Biochemist: The target is a DUF4406 domain-containing protein from uncultured Bacteroides sp.
Target sequence: MKVFISGPMKGYPNFNKEAFDQAEKELVQQGYTVFNPAWMDFSGEWTKQDKRAIDAAIMSRCDAVYQLPGWDGLENSGSRMEYAFAQEAGMIFLEKDADSFFFVVNKED
Starting binder sequence: QKKERRAAIKIKAFAIAREALKKKKKSTPRSLKEAFAILYVILYEAIDDDDDDDDDEEEMIEDFVSLAREIKKEAER

The two are predicted to dock like this:
């Protein structure tokens, strides 16, 4: 199962990289294949459109999404857009329990 | 002019994404992801890096949801 990690970057220390990297580590340990967007450096001539196009292409190849705490913040339009994409496309949502075990959640209308 | 450009991009995005989904035999999560990636990318053409306006991104999220739901509704017919 290929999992896209979604979460807030804007307004977080180091663009929240530590949280993204920790989630990736835990998912990989449980046998998931993971895309971690915190690995990508979109500086220089990279545009916002470039970043969004790359993220959309990769999300379209993933089976599931895991959302970090704070994804729904008003300043985090990127992760809120990723939620809209995943929900409208009927992607699988993963959640993490108190023991850090990942499980599938049904997002019903 | 900006409003006219955005409106034209929304029409383009809807038409292309609808056609991509129409080529699929059924509305599965895979077929929806492919169509909605197209919708997503084209809608971002309305957001210019020079503008860098967070309100434009909020409006685009609303546009994406509205258009995605309309595309799915048409595909069920």
């Amino acid at each position: 199962m290929k999992v896209f990690i979604s979460g807030p970057m804007k307004g977080y220390p180091n663009f929240n990289k530590e949280a993204f990297d920790q989630a990736e580590k835990e998912l990989v340990q449980q046998g998931y294949t993971v895309f971690n967007p915190a690995w990508m450096d979109f500086s220089g001539e990279w545009t916002k459109q470039d970043k969004r196009a790359i993220d959309a292409a990769i999300m379209s190849r993933c089976d599931a999404v895991y959302q970090l705490p704070g994804w729904d913040g008003l300043e985090n339009s990127g992760s809120r857009m990723e939620y809209a994409f995943a929900q409208e496309a009927g992607m699988i949502f993963l959640e993490k329990d108190a023991d850090s075990f990942f499980f599938v959640v049904n997002k019903e209308d | 002019q900006k409003k006219e450009r955005r409106a034209a991009i929304k029409i383009k995005a809807f038409a292309i994404a609808r056609e991509a989904l129409k080529k699929k035999k059924k509305s599965t999560p895979r077929s929806l992801k492919e169509a909605f990636a197209i919708l997503y990318v084209i809608l971002y053409e309305a957001i210019d890096d020079d503008d860098d306006d967070d309100d434009d991104e909020e409006e685009m999220i609303e546009d994406f949801v509205s258009l995605a739901r309309e595309i799915k509704k048409e595909a069920e017919r």
The structures here are computed, and so is the direction of every binding change; no measurement has confirmed either.

Biochemist: The first step is F36Y + D49N. What do the old residues touch, and what follows?

Structural biologist: Both sit in the binder's helix 2. Phe36 lies against the target's Phe85, Glu88 and Ala89, while Asp49 contacts Thr47 and hydrogen-bonds to the backbone of Lys48. The pair is computed to be neutral, so the start remains the incumbent. Tyr36 keeps all three neighbors, and Asn49 loses its contacts. Tyr is still aromatic, which may be why the swap at 36 is tolerated.

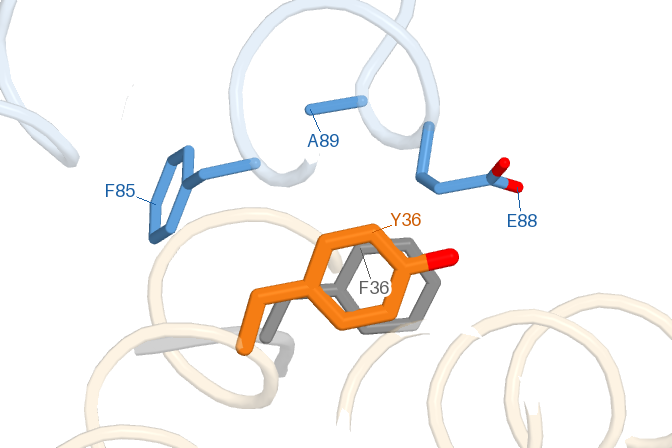
Close-up of F36Y, with the old side chain in gray, the new one in orange and target residues Phe85, Glu88 and Ala89 in blue. Each close-up shows one of several predicted models, with close polar atoms joined by dashes; the description keeps to bonds found in a majority of the models.

Biochemist: Next, A20H + Y40M. What is at those positions?

Structural biologist: Ala20, in helix 1, has no steady target contact. Tyr40, in helix 2, touches the target's Arg52, Ala56, Met81 and Phe85. This step is computed to be favorable, and the double mutant becomes the incumbent. His20 still touches nothing, whereas Met40 keeps Ala56, Met81 and Phe85 but leaves Arg52. A flexible, hydrophobic Met probably suits those three nonpolar neighbors, though the two mutations are not separated.

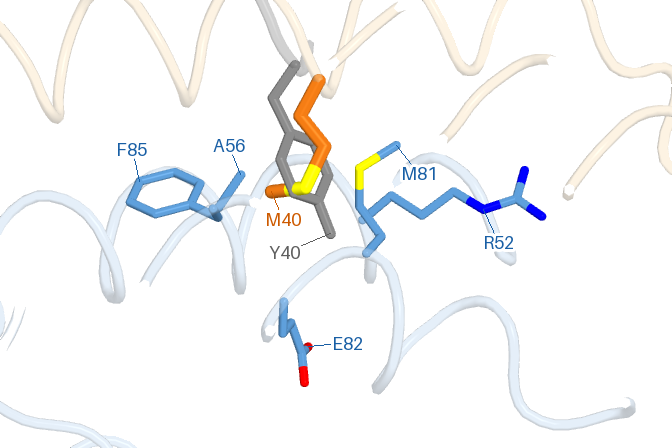
Close-up of Y40M, with target residues Arg52, Ala56, Met81, Glu82 and Phe85.

Biochemist: On that background comes E34H + E58P + V65A. What do these three do beforehand?

Structural biologist: Glu34 in helix 2 forms a salt bridge with the target's Arg61, and Glu58 in helix 3 forms one with Arg80. Val65, also in helix 3, makes only slight contact with Ala84 and Glu88. The triple mutation is computed to be unfavorable, and the incumbent stands. His34 grazes Ser60, Pro58 touches nothing, and Ala65 just reaches Glu88. Losing two acidic partners for target arginines is a likely contributor.

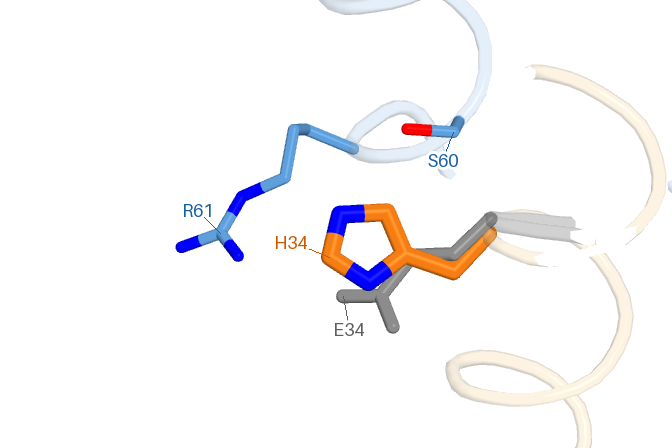
Close-up of E34H, with target residues Ser60 and Arg61.

Biochemist: Now M40K + E58F. What does each replace?

Structural biologist: Met40 sits against the target's Ala56, Met81 and Phe85, and Glu58 pairs with Arg80. Together the mutations are computed to be strongly unfavorable, so nothing is carried forward. Lys40 keeps Met81 and gains a salt bridge with Glu82, but loses Ala56 and Phe85; Phe58 makes only marginal contact with Arg80. A charge placed among nonpolar neighbors probably costs more than the new salt bridge returns.

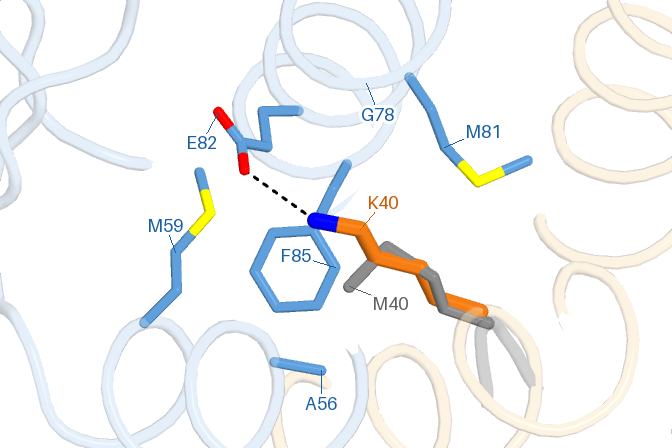
Close-up of M40K, with target residues Ala56, Met59, Gly78, Met81, Glu82 and Phe85.

Biochemist: The following step is F36D + M60I + I61Y. What is being replaced?

Structural biologist: Phe36 touches the target's Phe85, Glu88 and Ala89. In helix 3, Met60 touches Met81, and Ile61 reaches Ser77, Arg80 and Met81. The prediction is strongly unfavorable, and the incumbent is kept. The model no longer places this binder reliably, so there are no new contacts to interpret. Asp36 would put a negative charge where Phe met Phe85 and Ala89, a plausible cause, but the other two changes can't be cleared.

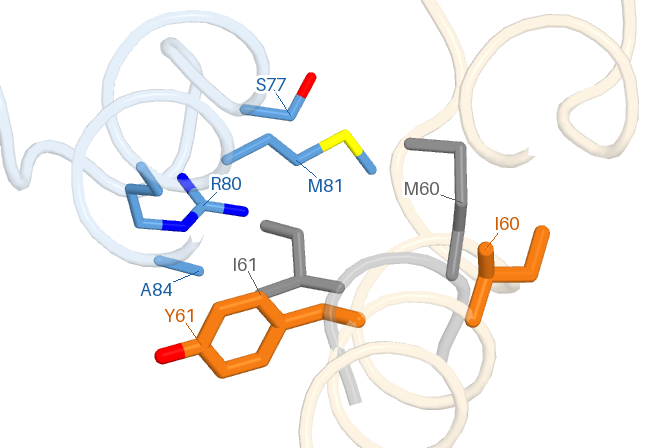
Close-up of M60I and I61Y, with target residues Ser77, Arg80, Met81 and Ala84.

Biochemist: Then F36I + K72W. What do Phe36 and Lys72 contribute?

Structural biologist: Phe36 has the same three neighbors as before. Lys72, in helix 3, forms a salt bridge with the target's Glu88 and a hydrogen bond to its backbone. Making both changes is computed to be unfavorable; the incumbent holds. Ile36 keeps Phe85 and Glu88 but loses Ala89, and Trp72 retains only the hydrogen bond. Trp has no positive charge to offer Glu88, which may explain part of the loss.

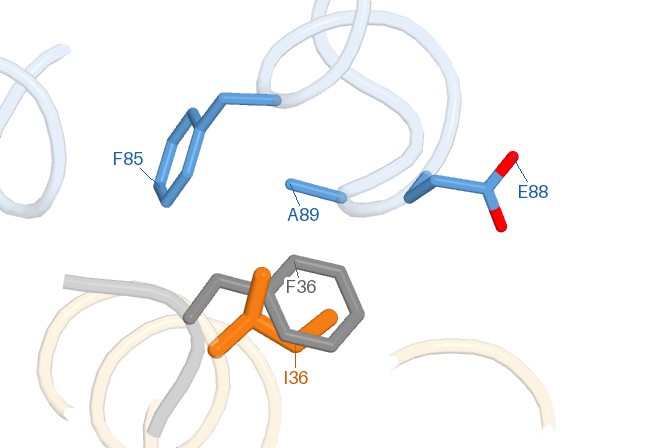
Close-up of F36I, with target residues Phe85, Glu88 and Ala89.

Biochemist: How about R30I + F64M?

Structural biologist: Arg30, in helix 2, lies near the target's Arg61, like charge facing like. Phe64, in helix 3, contacts Met81, Ala84 and Phe85. The combination is computed to be unfavorable and is dropped. Ile30 has only a faint contact with Arg61, while Met64 keeps Met81 and Phe85 but loses Ala84. Met lacks the aromatic ring, which may matter at 64, though the pair doesn't isolate it.

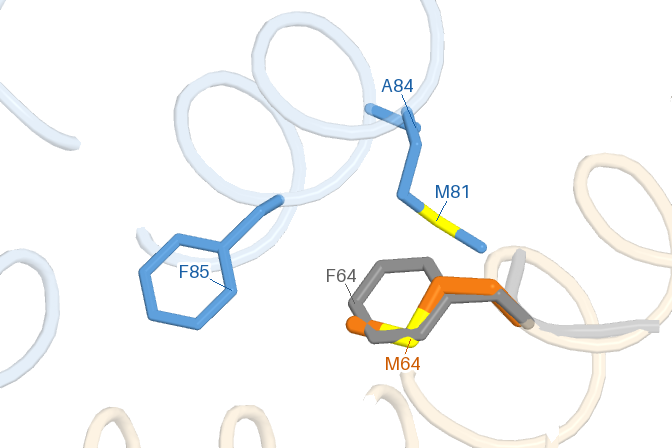
Close-up of F64M, with target residues Met81, Ala84 and Phe85.

Biochemist: Next, Q1S + R30Q + Y44Q. What do the old residues touch?

Structural biologist: Gln1, in a loop, touches nothing. Arg30 faces Arg61 as before, and Tyr44, in helix 2, lies against the target's Arg52. This set is computed to be favorable, so all three mutations join A20H and Y40M in a new incumbent. Ser1 remains free of contacts. Gln30 hydrogen-bonds to the backbone of Ser60 and rests against Arg61. Gln44 touches Arg52 and Met81, and its backbone hydrogen-bonds to Arg52. Replacing Arg30 with a neutral side chain removes a like-charge clash, a probable benefit, but the credit can't be divided.

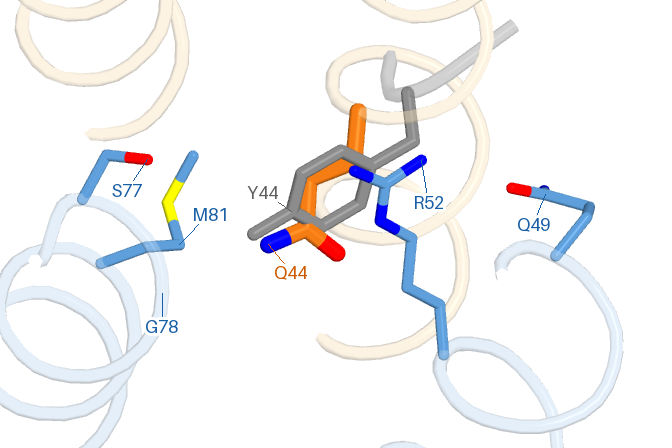
Close-up of Y44Q, with target residues Gln49, Arg52, Ser77, Gly78 and Met81.

Biochemist: From this incumbent, E45R + D48E + F64Y. What is at stake?

Structural biologist: In helix 2, Glu45 contacts the target's Gln49, and Asp48 forms a salt bridge with Arg52. Phe64 touches Met81, Ala84 and Phe85. The result is computed to be strongly unfavorable, leaving the incumbent unchanged. Arg45 hardly meets Gln49, and Glu48 touches nothing. Tyr64 keeps its neighbors and adds Glu88. The lost salt bridge with Arg52 is a likely factor: Glu carries the same charge as Asp but is longer, and it makes no contact here.

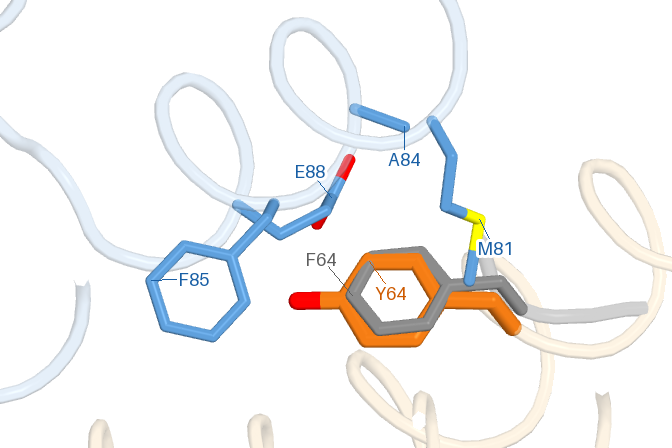
Close-up of F64Y, with target residues Met81, Ala84, Phe85 and Glu88.

Biochemist: And K33R + F64A?

Structural biologist: Lys33, in helix 2, hydrogen-bonds to the backbones of the target's Ser60 and Cys62 and also touches Phe85, Ala89 and Met91. Phe64 has its usual three neighbors. Computed to be strongly unfavorable, the pair is not kept. Arg33 preserves both hydrogen bonds but loses Phe85 and Ala89; Ala64 loses Ala84. The much smaller side chain at 64 may leave the hydrophobic contact underfilled, but this step alone can't assign the blame.

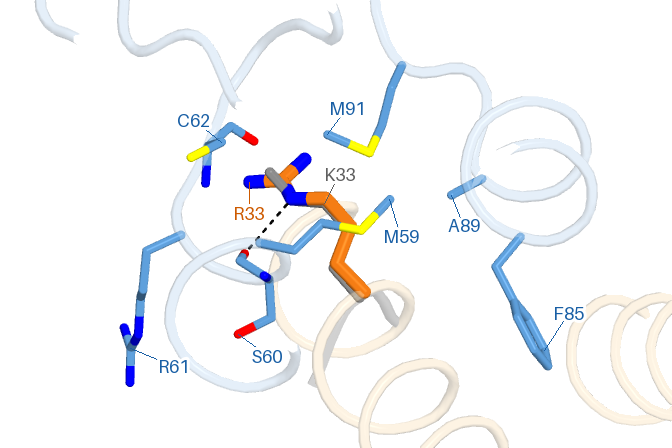
Close-up of K33R, with target residues Met59, Ser60, Arg61, Cys62, Phe85, Ala89 and Met91.

Biochemist: Consider I61Y + R69K, both in helix 3.

Structural biologist: Ile61 touches the target's Arg80 and Met81, and Arg69 forms a salt bridge with Glu88. The two changes are computed to be neutral, and the incumbent stays. Tyr61 keeps both neighbors. Lys69 still contacts Glu88, though without a modelled salt bridge. It remains positively charged beside an acidic residue, perhaps why the swap is tolerated.

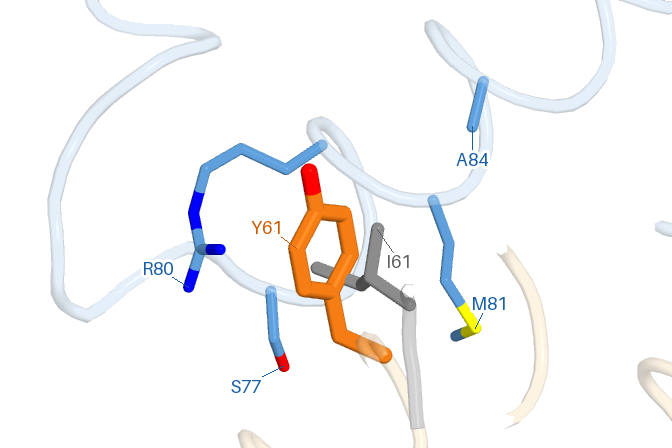
Close-up of I61Y, with target residues Ser77, Arg80, Met81 and Ala84.

Biochemist: Now S27K + D49T + F64A.

Structural biologist: Ser27, in a loop, and Asp49, in helix 2, have no steady target contact in the incumbent; Phe64 has its three. The set is computed to be strongly unfavorable, and the incumbent survives. Lys27 and Thr49 also touch nothing, while Ala64 again loses Ala84. Since F64A is the only one of the three at a contact, loss of the large aromatic side chain is the likeliest cause.

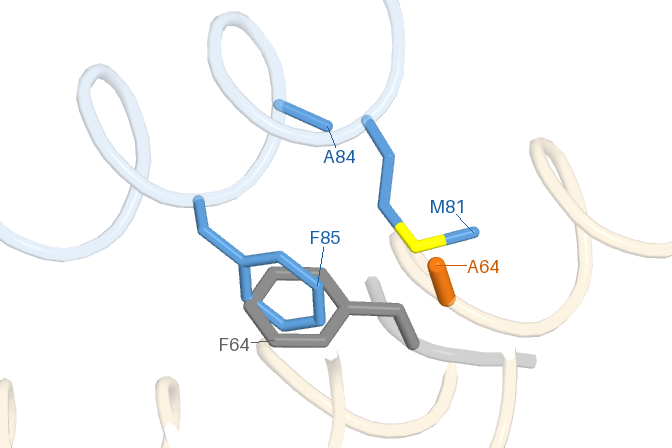
Close-up of F64A, with target residues Met81, Ala84 and Phe85.

Biochemist: Then A37L + F64L + V65A.

Structural biologist: Ala37, in helix 2, sits on the target's Ala56. Phe64 is as before, and Val65 lightly meets Ala84 and Glu88. Here the prediction is strongly unfavorable, so the incumbent is retained. Leu37 touches Ala56 and Ala57, Leu64 loses Ala84, and Ala65 makes slight contact with Glu88 only. Leu is hydrophobic but not aromatic, which hints that position 64 needs more than greasiness, though A37L may share the blame.

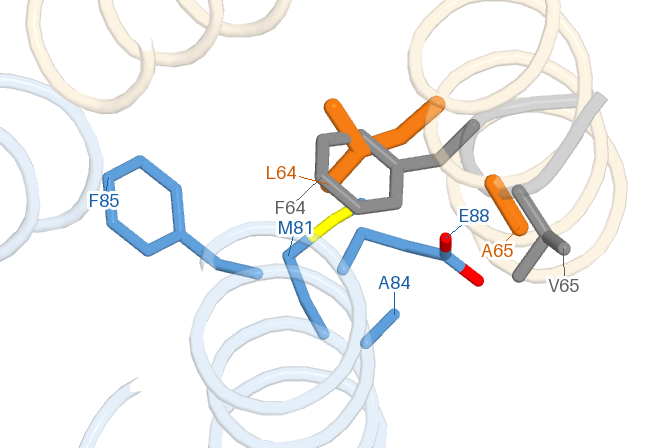
Close-up of F64L and V65A, with target residues Met81, Ala84, Phe85 and Glu88.

Biochemist: What of K25G + K33R?

Structural biologist: Lys25, in a loop, touches nothing; Lys33 has the contacts already described. This step is computed to be neutral, with no change of incumbent. Gly25 is also contact-free, and Arg33 keeps everything except Ala89. Arg preserves the positive charge, a likely reason it passes. That makes F64A the stronger suspect in the earlier K33R + F64A step.

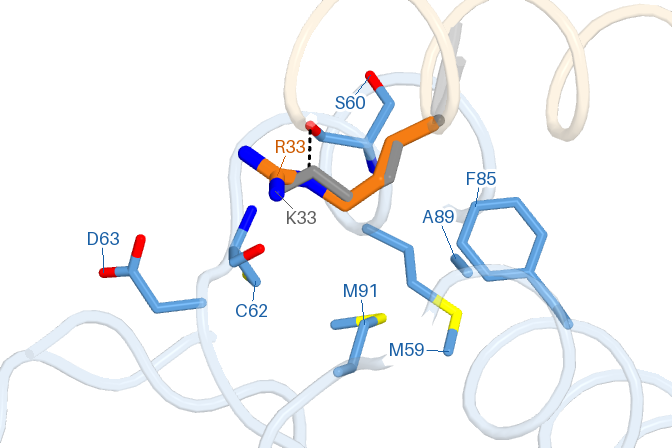
Close-up of K33R, with target residues Met59, Ser60, Cys62, Asp63, Phe85, Ala89 and Met91.

Biochemist: Next, M40F + Q44Y.

Structural biologist: Met40 touches the target's Ala56, Met81 and Phe85. Gln44 touches Arg52 and Met81, with a backbone hydrogen bond to Arg52. Both changes together are computed to be unfavorable, and the incumbent stays put. Phe40 gains Arg52 and Glu82 but loses Phe85. Tyr44 keeps its side-chain neighbors without the backbone hydrogen bond, and Asp48 loses its salt bridge with Arg52. Those weakened links to Arg52 may explain the drop.

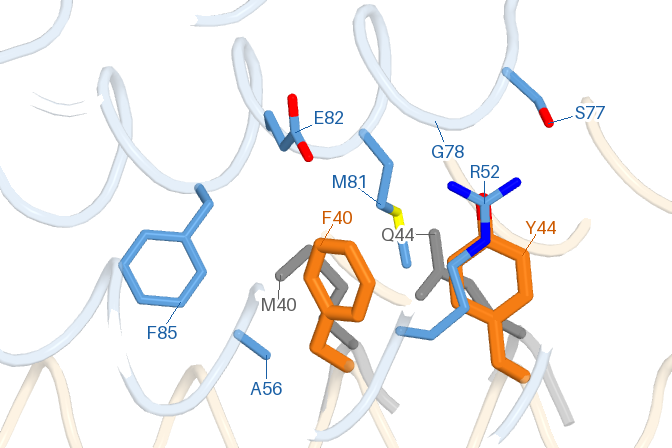
Close-up of M40F and Q44Y, with target residues Arg52, Ala56, Ser77, Gly78, Met81, Glu82 and Phe85.

Biochemist: And Q30I + F36Y + E45D, all in helix 2?

Structural biologist: Gln30 hydrogen-bonds to the backbone of the target's Ser60 and touches Arg61; Phe36 meets Phe85, Glu88 and Ala89; Glu45 meets Gln49. The trio is computed to be strongly unfavorable and is set aside. Ile30 touches nothing, Tyr36 now meets Ala56 and Phe85, and Asp45 only skims Gln49. Ile's side chain cannot hydrogen-bond, a probable part of the loss. F36Y was neutral alongside D49N, so it may not be the main cause.

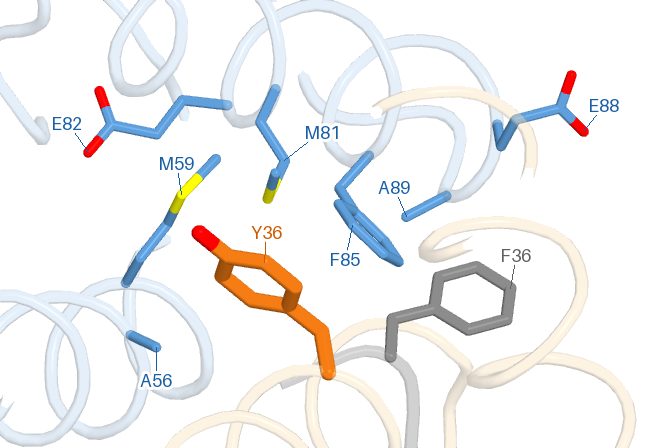
Close-up of F36Y, with target residues Ala56, Met59, Met81, Glu82, Phe85, Glu88 and Ala89.

Biochemist: Now K33R + E57T.

Structural biologist: Lys33 is as before, and Glu57, in helix 3, touches the target's Ser77. The pair is computed to be neutral, and the incumbent remains. Arg33 keeps Ser60, Ala89 and the hydrogen bond to the backbone of Cys62, but loses Phe85 and Met91. Thr57 still touches Ser77. Retained positive charge at 33 again fits the result.

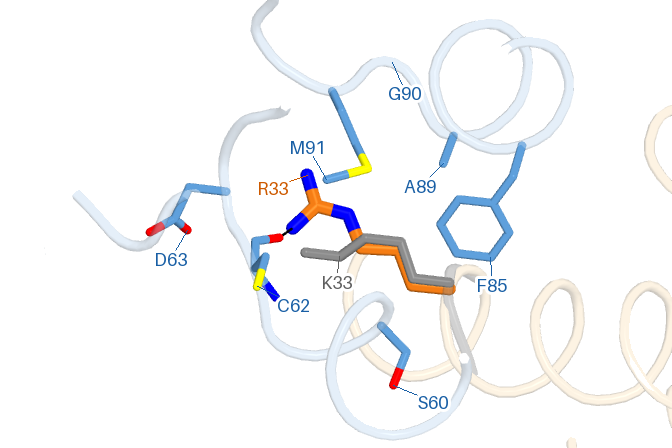
Close-up of K33R, with target residues Ser60, Cys62, Asp63, Phe85, Ala89, Gly90 and Met91.

Biochemist: Which design finishes as the best?

Structural biologist: The one carrying Q1S, A20H, R30Q, Y40M and Y44Q. Relative to the start, it is computed to be strongly favorable.
Final binder sequence: SKKERRAAIKIKAFAIAREHLKKKKKSTPQSLKEAFAILMVILQEAIDDDDDDDDDEEEMIEDFVSLAREIKKEAER

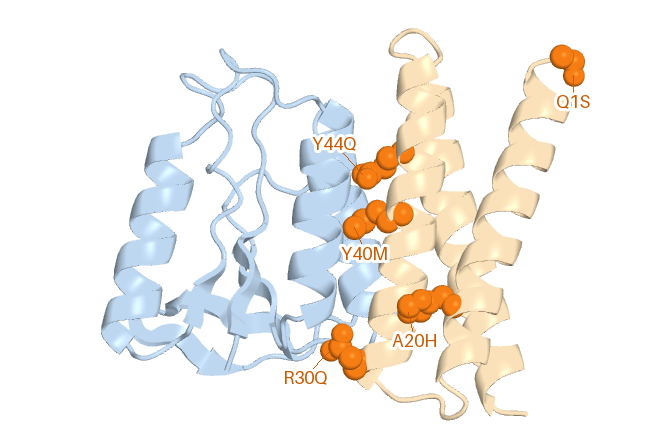
The whole final complex, with the target in pale blue, the binder in pale orange and the side chains that differ from the start as orange spheres.

Biochemist: What does this target want from a binder?

Structural biologist: The predictions favor two helices closing over a nonpolar patch formed by the target's Ala56, Met81, Ala84, Phe85 and Ala89. Position 64 favors Phe: Ala, Leu and Met all appear in losing sets, and Tyr's one trial is clouded by its partners. Position 36 favors an aromatic residue, with Phe the safest. Position 40 favors Met; Lys and Phe both sit in losing pairs.

Around the patch, charge should complement the target. Acids at 34, 48 and 58 face Arg61, Arg52 and Arg80, and bases at 69 and 72 face Glu88. Position 33 accepts Lys or Arg. Gln appears to suit 30 and 44, although those gains arrived together.

The predictions advise against charge inside the patch, a shrunken side chain at 64, and giving up the acids that face the target's arginines. Most mutations were tested in company, so these are leanings, not proofs.